Designing a minibinder for Lactobacillus acyl carrier protein

The target is acyl carrier protein from Lactobacillus: MKDKLIEILKENLEIDDDTLRTINSKTILFGPLTETGFDSIDAMAYIAGLRREFNIPNDQNITLDNIISIEATTNWLKEKKYAI

The starting binder is: SSSAEEAKKRLLKYIENVLELIEDILEEVEEDDDDDDDVNIQKIQAIIIFLEIFERVYKEILESDDLSEDELEKYRDKIERGYERLIEYLANN

A model of the two together, with the target as the first chain:
């Protein structure tokens, strides 16, 4: 799961290699004051990638807390049964 | 220092004003019957994520006691950029 979510980040966000190397399962992915510096538009790009990869309907609400980290995203996808 | 504390107060006020403005825009988007339902869902999603991020930023700055004036100016630049990107997104949709 982690490698799949990292690939979604790489495909949908403009990430330099140094930022990518800092990301682990608990990294806070979004916030202008975080090490990633990703903002709400970056979050929208990540969400769009998640919707495509996991066939998530457009009316499924996705909050910041659901996707704030790779660990959070993984847990949320399993909870909603979009992933095993 | 007192200049850093004044900069912190101004930044917090700026974030408050942005949050109030964006909450008003959210209400307008939710009441807009002229747009496609799919477009409204995407606008609402972007706005809600923005509000959640900016609320976390506000709390983090409020709870930080030792931010320098230089650090606050850098934070302000990043915060303004995030706001500008949302406004641009909404204008293009």
């Amino acid at each position: 799961m982690k490698d799949k979510l990292i690939e979604i980040l790489k495909e949908n966000l403009e990430i330099d290699d140094d930022t990518l190397r800092t990301i682990n399962s608990k990294t806070i992915l979004f916030g202008p004051l975080t090490e990633t510096g990703f903002d709400s538009i970056d979050a929208m790009a990540y969400i769009a990638g998640l919707r495509r990869e996991f066939n998530i309907p457009n009316d499924q609400n996705i909050t910041l807390d659901n996707i704030i980290s790779i660990e959070a995203t993984t847990n949320w996808l399993k909870e909603k049964k979009y992933a095993i | 220092s007192s200049s850093a504390e004044e900069a912190k107060k101004r930044l917090l006020k700026y974030i408050e004003n942005v949050l109030e403005l964006i909450e008003d825009i959210l209400e307008e988007v939710e009441e807009d019957d002229d747009d496609d339902d799919d477009v409204n869902i995407q606008k609402i999603q972007a706005i809600i994520i923005f509000l959640e991020i900016f609320e976390r930023v506000y709390k983090e700055i409020l709870e930080s006691d030792d931010l320098s004036e230089d650090e606050l100016e850098k934070y302000r630049d990043k915060i303004e950029r995030g706001y500008e990107r949302l406004i641009e997104y909404l204008a293009n949709n």

All structures and effects on binding are computed predictions, not measurements.

1. Problem: How does the starting binder fare with Q45M in helix 2 and I79P in helix 3? Solution: Predicted binding is much weaker, so the start remains the working design. M45 still rests against target M44 and I47 but loses glutamine's hydrogen bonds to target R51 and the I62 backbone, and binder I49 loses most of its packing. P79 still meets target P32. Proline may distort helix 3, though the two mutations' effects cannot be separated.

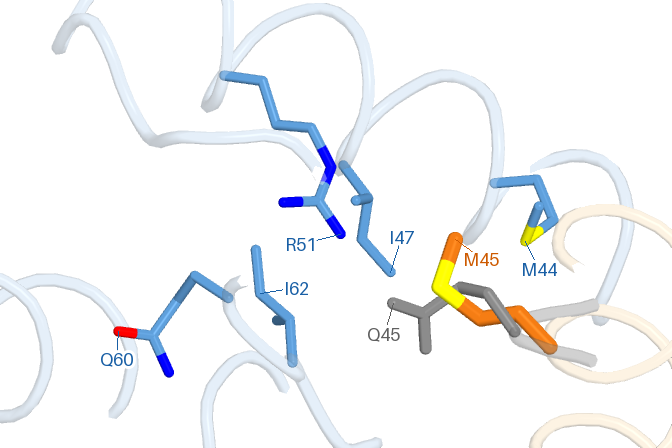
Q45M near target M44, I47, R51 and I62, with the old side chain gray, the new one orange and target residues blue. Each close-up shows one of several predicted models, with close polar atoms joined by dashes; the description keeps to bonds found in a majority of the models.

2. Problem: What follows from I41L in helix 2 and L86F in helix 3? Solution: The design comes out ahead in the prediction, and both mutations enter the working design. Binder I41 only grazes target N58, whereas L41 packs against target D59. Binder Q45 and E52 gain packing on target I62 and T63, respectively. Position 86 only brushes target S40 and I41, before and after. Leucine's shape may seat helix 2 better, but neither mutation is tested alone.

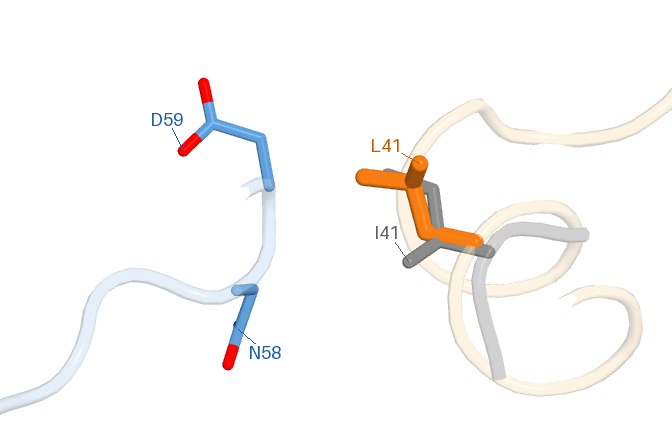
Binder I41L beside target N58 and D59.

3. Problem: What do L41A and Q45F, both in helix 2, do together? Solution: The binder is predicted to bind far worse, and neither is kept. Alanine gives up leucine's contact with target D59, probably because it is too short. Of glutamine's target partners, M44, I47, R51 and I62, F45 retains only I47. Thinning the contacts on two neighboring turns at once may loosen this end of the helix.

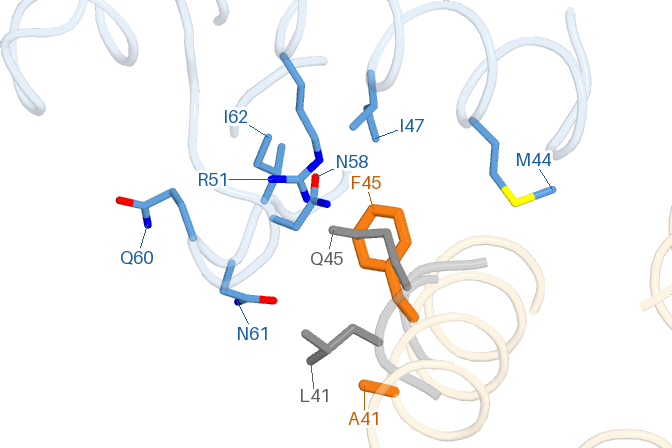
Q45F and L41A with target M44, I47, R51, N58 and I62.

4. Problem: How do E52K in helix 2 and R85L in helix 3 compare with the working design? Solution: They fall far behind in the prediction and are dropped. L85 touches target D39 but loses arginine's salt bridges to target D39 and D42 and its packing on target I41. K52 still meets target L64, without the backbone hydrogen bond or the T63 contact. Removing a positive charge from an acidic patch is a plausible cost, although the charge reversal at 52 may contribute.

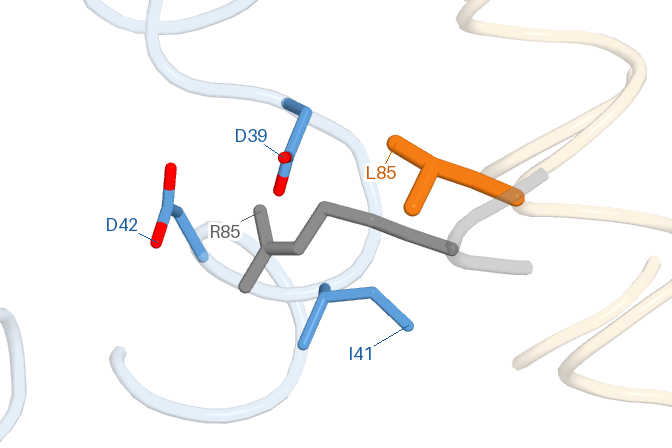
R85L facing target D39, I41 and D42.

5. Problem: What happens when E52Y accompanies F86L, a return to the starting leucine? Solution: Predicted binding is far weaker, and the working design stands. Y52 stays against target L64 and hydrogen bonds to target D65, but gives up the L64 backbone bond and T63 packing. Binder Q45 loses its bond to target R51, and binder L41 leaves target D59. Position 86 remains peripheral. The bulky tyrosine may displace helix 2, though the reversion could also matter.

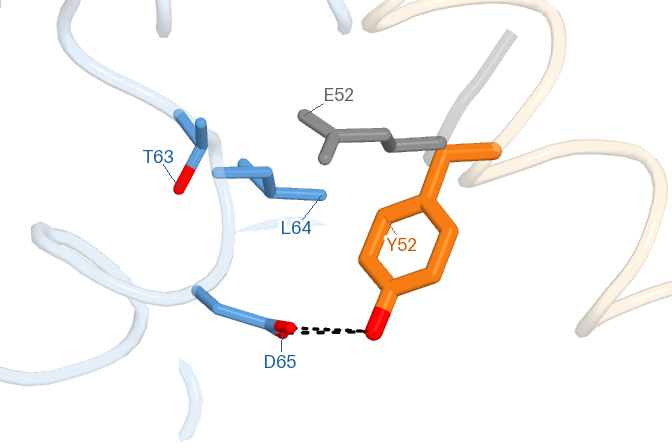
E52Y alongside target T63, L64 and D65.

6. Problem: What is the effect of L41F with Y89N in helix 3? Solution: Predicted binding is about the same, so neither is adopted. F41 keeps leucine's contact with target D59 and adds target N58 and N61, while N89 meets target I41 as tyrosine does. Binder Q45 and E52 lose their packing on target I62 and T63, so gains and losses may cancel.

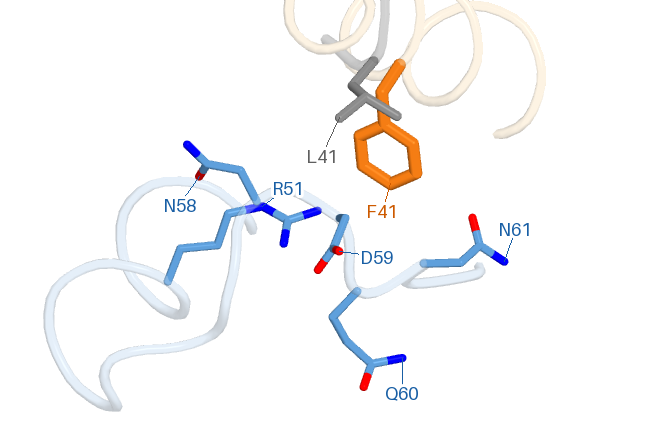
L41F near target N58, D59 and N61.

7. Problem: How does a design with I53S in helix 2 and G82R in helix 3 fare? Solution: It is predicted to bind worse and is set aside. I53 packs against target S40 and L64, whereas serine makes only glancing contacts. R82 reaches much further than glycine, touching target P32, bonding to the target G37 backbone and forming a salt bridge with target D39. The lost hydrophobic packing may outweigh these additions, or arginine may carry a cost of its own.

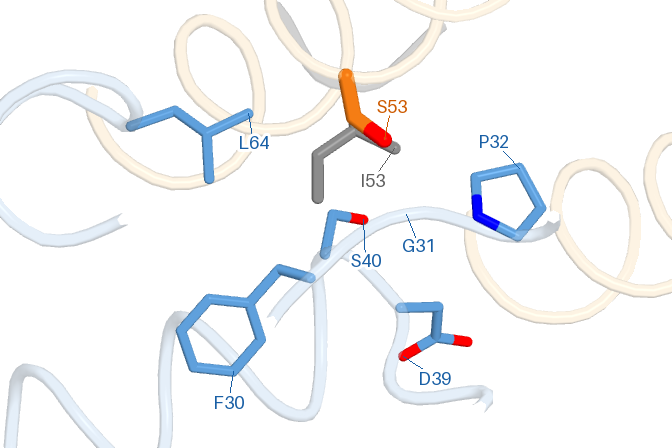
I53S among target F30, P32, S40 and L64.

8. Problem: What comes of I48K and V57T, both in helix 2? Solution: Predicted binding is stronger, and both join the working design. I48 has no steady target contact, while K48 brushes target N61. T57 keeps valine's contact with target P32 but not L33. Binder I53 gains target F30, and binder R56 loses a salt bridge to target D65. Lysine may suit an exposed site near this acidic target, but the contacts do not clearly explain the gain.

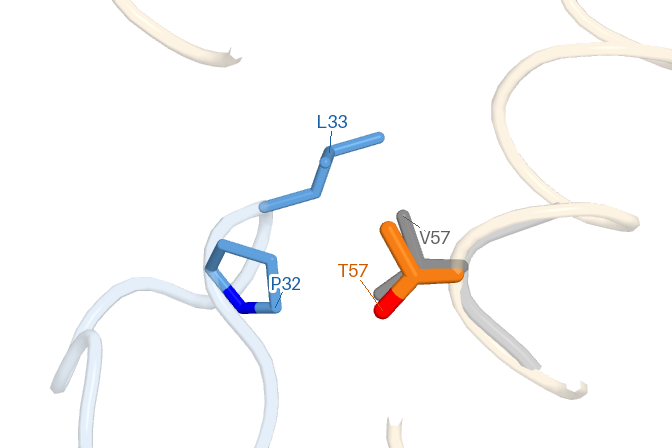
V57T beside target P32 and L33.

9. Problem: What do I79L and G82A do in helix 3? Solution: The prediction is essentially level, leaving the working design unchanged. L79 rests on target P32 just as isoleucine does, and alanine's methyl group turns a faint touch of target D39 into packing. Binder Y75 and K78 also add contacts with target P32, to no evident benefit.

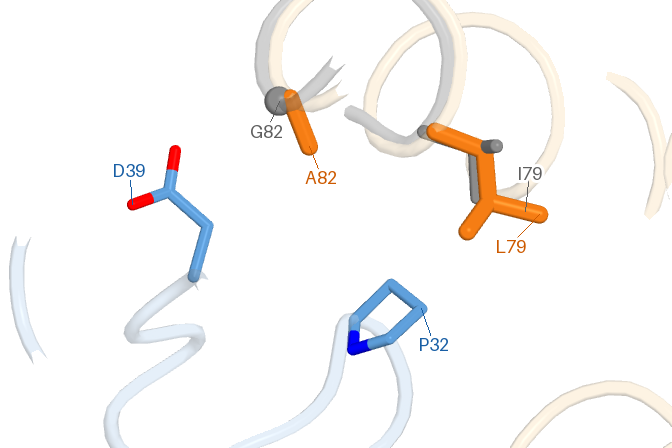
I79L and G82A with target P32 and D39.

10. Problem: How does the binder respond to E52Q and E60K in helix 2? Solution: It is predicted to bind about equally well, and neither is carried forward. Q52 loses target T63 but preserves the packing and backbone hydrogen bond at target L64, suggesting that position 52 needs no negative charge. K60 leans on target L33, which glutamate scarcely reaches.

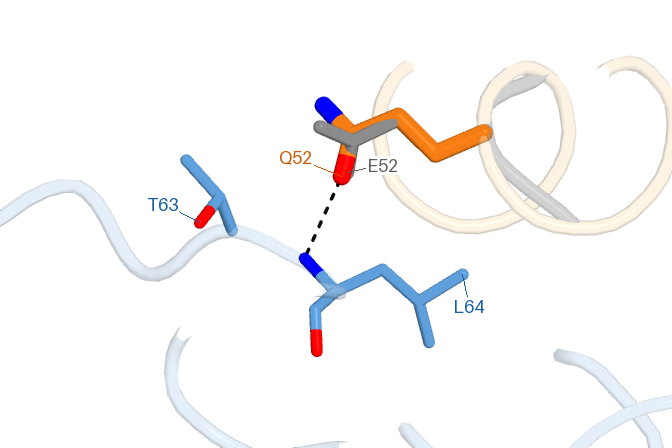
E52Q next to target T63 and L64.

11. Problem: What results from I49H and E60V in helix 2? Solution: The design comes out far behind in the prediction and is discarded. I49 nestles among target S40, I47, T63 and L64, and histidine trades all of that for a hydrogen bond to the target I62 backbone. Neighboring binder Q45 loses its packing too, while V60 gains a firmer contact with target L33. A polar ring in a largely hydrophobic site is the likelier cause, though it is not isolated.

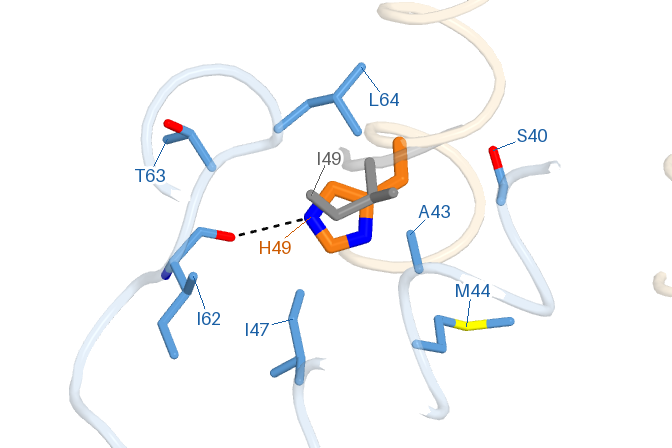
I49H among target S40, I47, I62, T63 and L64.

12. Problem: What happens with D38L in helix 2 paired with G82A? Solution: Predicted binding barely moves, and the working design is retained. L38 packs against target N58, which aspartate only skims, and A82 reaches target P32 and D39. Binder T57 shifts from target P32 to L33. Extra nonpolar contact at these sites appears to add little.

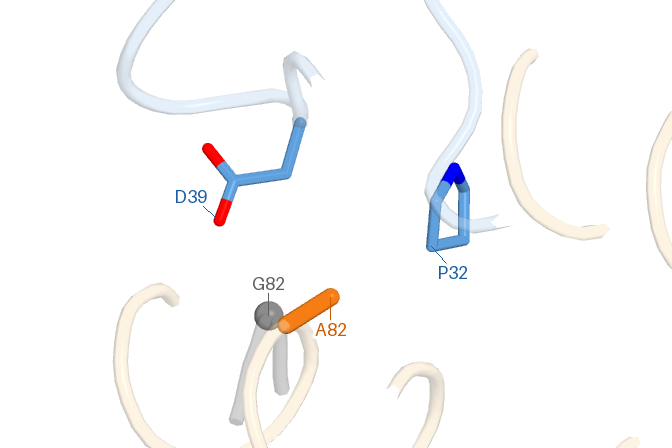
G82A near target P32 and D39.

13. Problem: How does E52Q fare alongside E6T in helix 1? Solution: The prediction shows no real change, and neither is kept. Position 6 has no lasting target contact with either side chain. Q52 reproduces glutamate's packing on target T63 and L64 and its bond to the L64 backbone, again suggesting that an amide can replace the carboxylate.

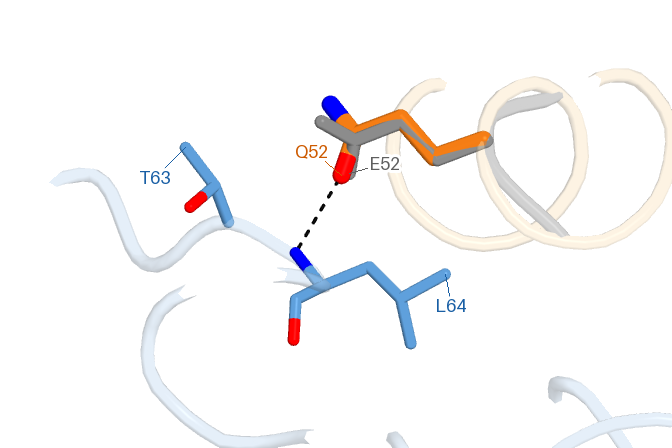
E52Q with target T63 and L64.

14. Problem: What is the effect of Q45L together with E52D? Solution: Predicted binding is roughly unchanged, so the working design stays. L45 keeps target M44 and I47 but loses target R51 and I62. The shorter D52 retains only packing on target L64. Binder R56 gains target L64 and a salt bridge to target D65, which may compensate. The hydrogen bonds at 45 and 52 thus seem dispensable here.

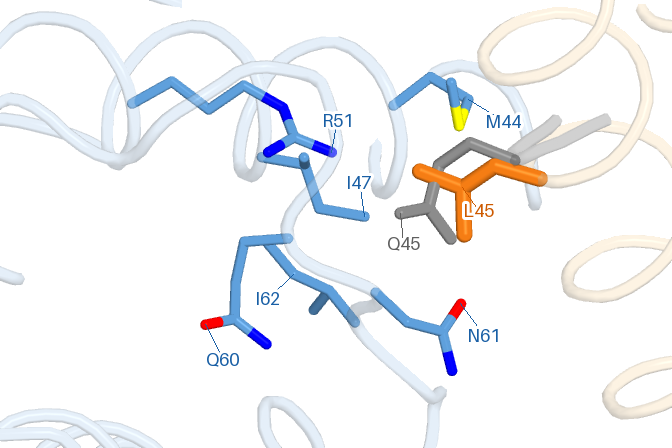
Q45L near target M44, I47, R51 and I62.

15. Problem: What does Q45F do when paired with D38T? Solution: The design draws level in the prediction and is not adopted. T38 loses aspartate's faint touch of target N58. F45 leaves glutamine's partners for target loop residues D59, Q60 and N61. The contrast with design 3 points toward L41A as the liability there, although the surrounding binder sequence also differs.

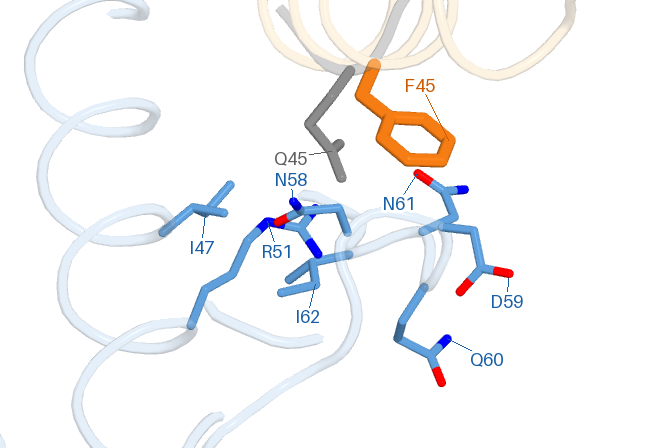
Q45F with target I47, R51, D59, Q60 and N61.

16. Problem: How do A46L in helix 2 and Y75L in helix 3 fare? Solution: The binder is predicted to bind much as before, and neither is retained. L46 extends alanine's contact with target M44 to target S40 and I41. L75 keeps tyrosine's contact with target L33 and adds P32, while binder I61 loses target L33. Both sites seem to accommodate leucine without profiting from it.

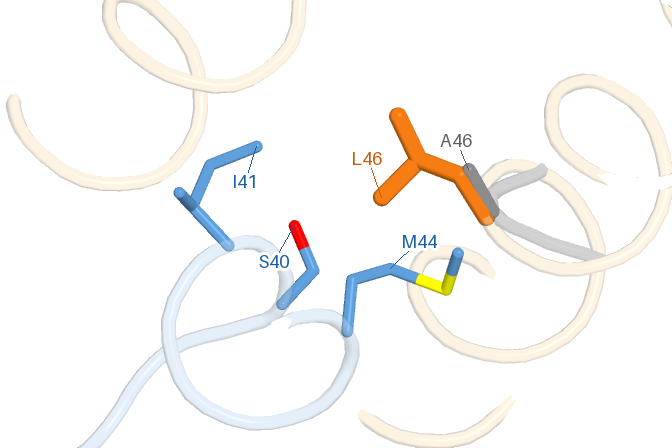
A46L beside target S40, I41 and M44.

The best overall is design 8, which carries I41L, I48K, V57T and L86F. It is predicted to bind far better than the start, with a confidently modelled interface.

Its sequence is: SSSAEEAKKRLLKYIENVLELIEDILEEVEEDDDDDDDVNLQKIQAIKIFLEIFERTYKEILESDDLSEDELEKYRDKIERGYERFIEYLANN

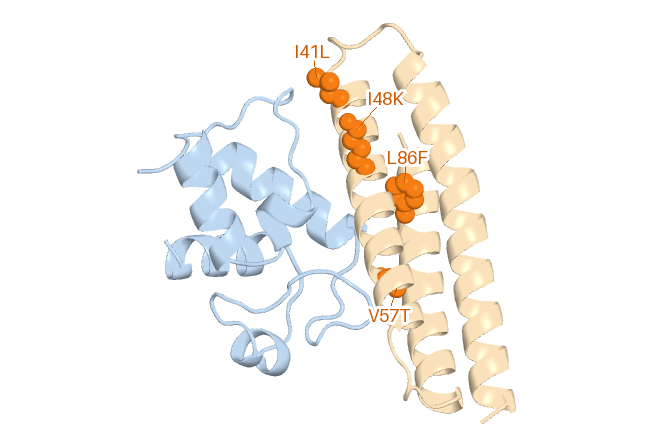
The final complex, with the target pale blue, the binder pale orange and side chains that differ from the start as orange spheres.

The predictions favor a hydrophobic center on binder helix 2, with I49 against target S40, I47, T63 and L64, and I53 against target F30, S40 and L64. On helix 3, they favor a positive R85 facing target D39 and D42. Binder T57, I61, Y75, K78 and I79 cover the target's P32 and L33 loop.

Around this center, the predictions favor leucine or phenylalanine at binder position 41, large enough to reach target D59, and the polar pair K48 and T57. Position 52 accepts glutamate, glutamine or aspartate beside target L64, and position 45 can accept leucine or phenylalanine in place of glutamine, depending on context. The changes to avoid, each inferred from paired mutations, are polar residues at 49 or 53, alanine at 41, lysine or tyrosine at 52, loss of the charge at 85, and proline within helix 3.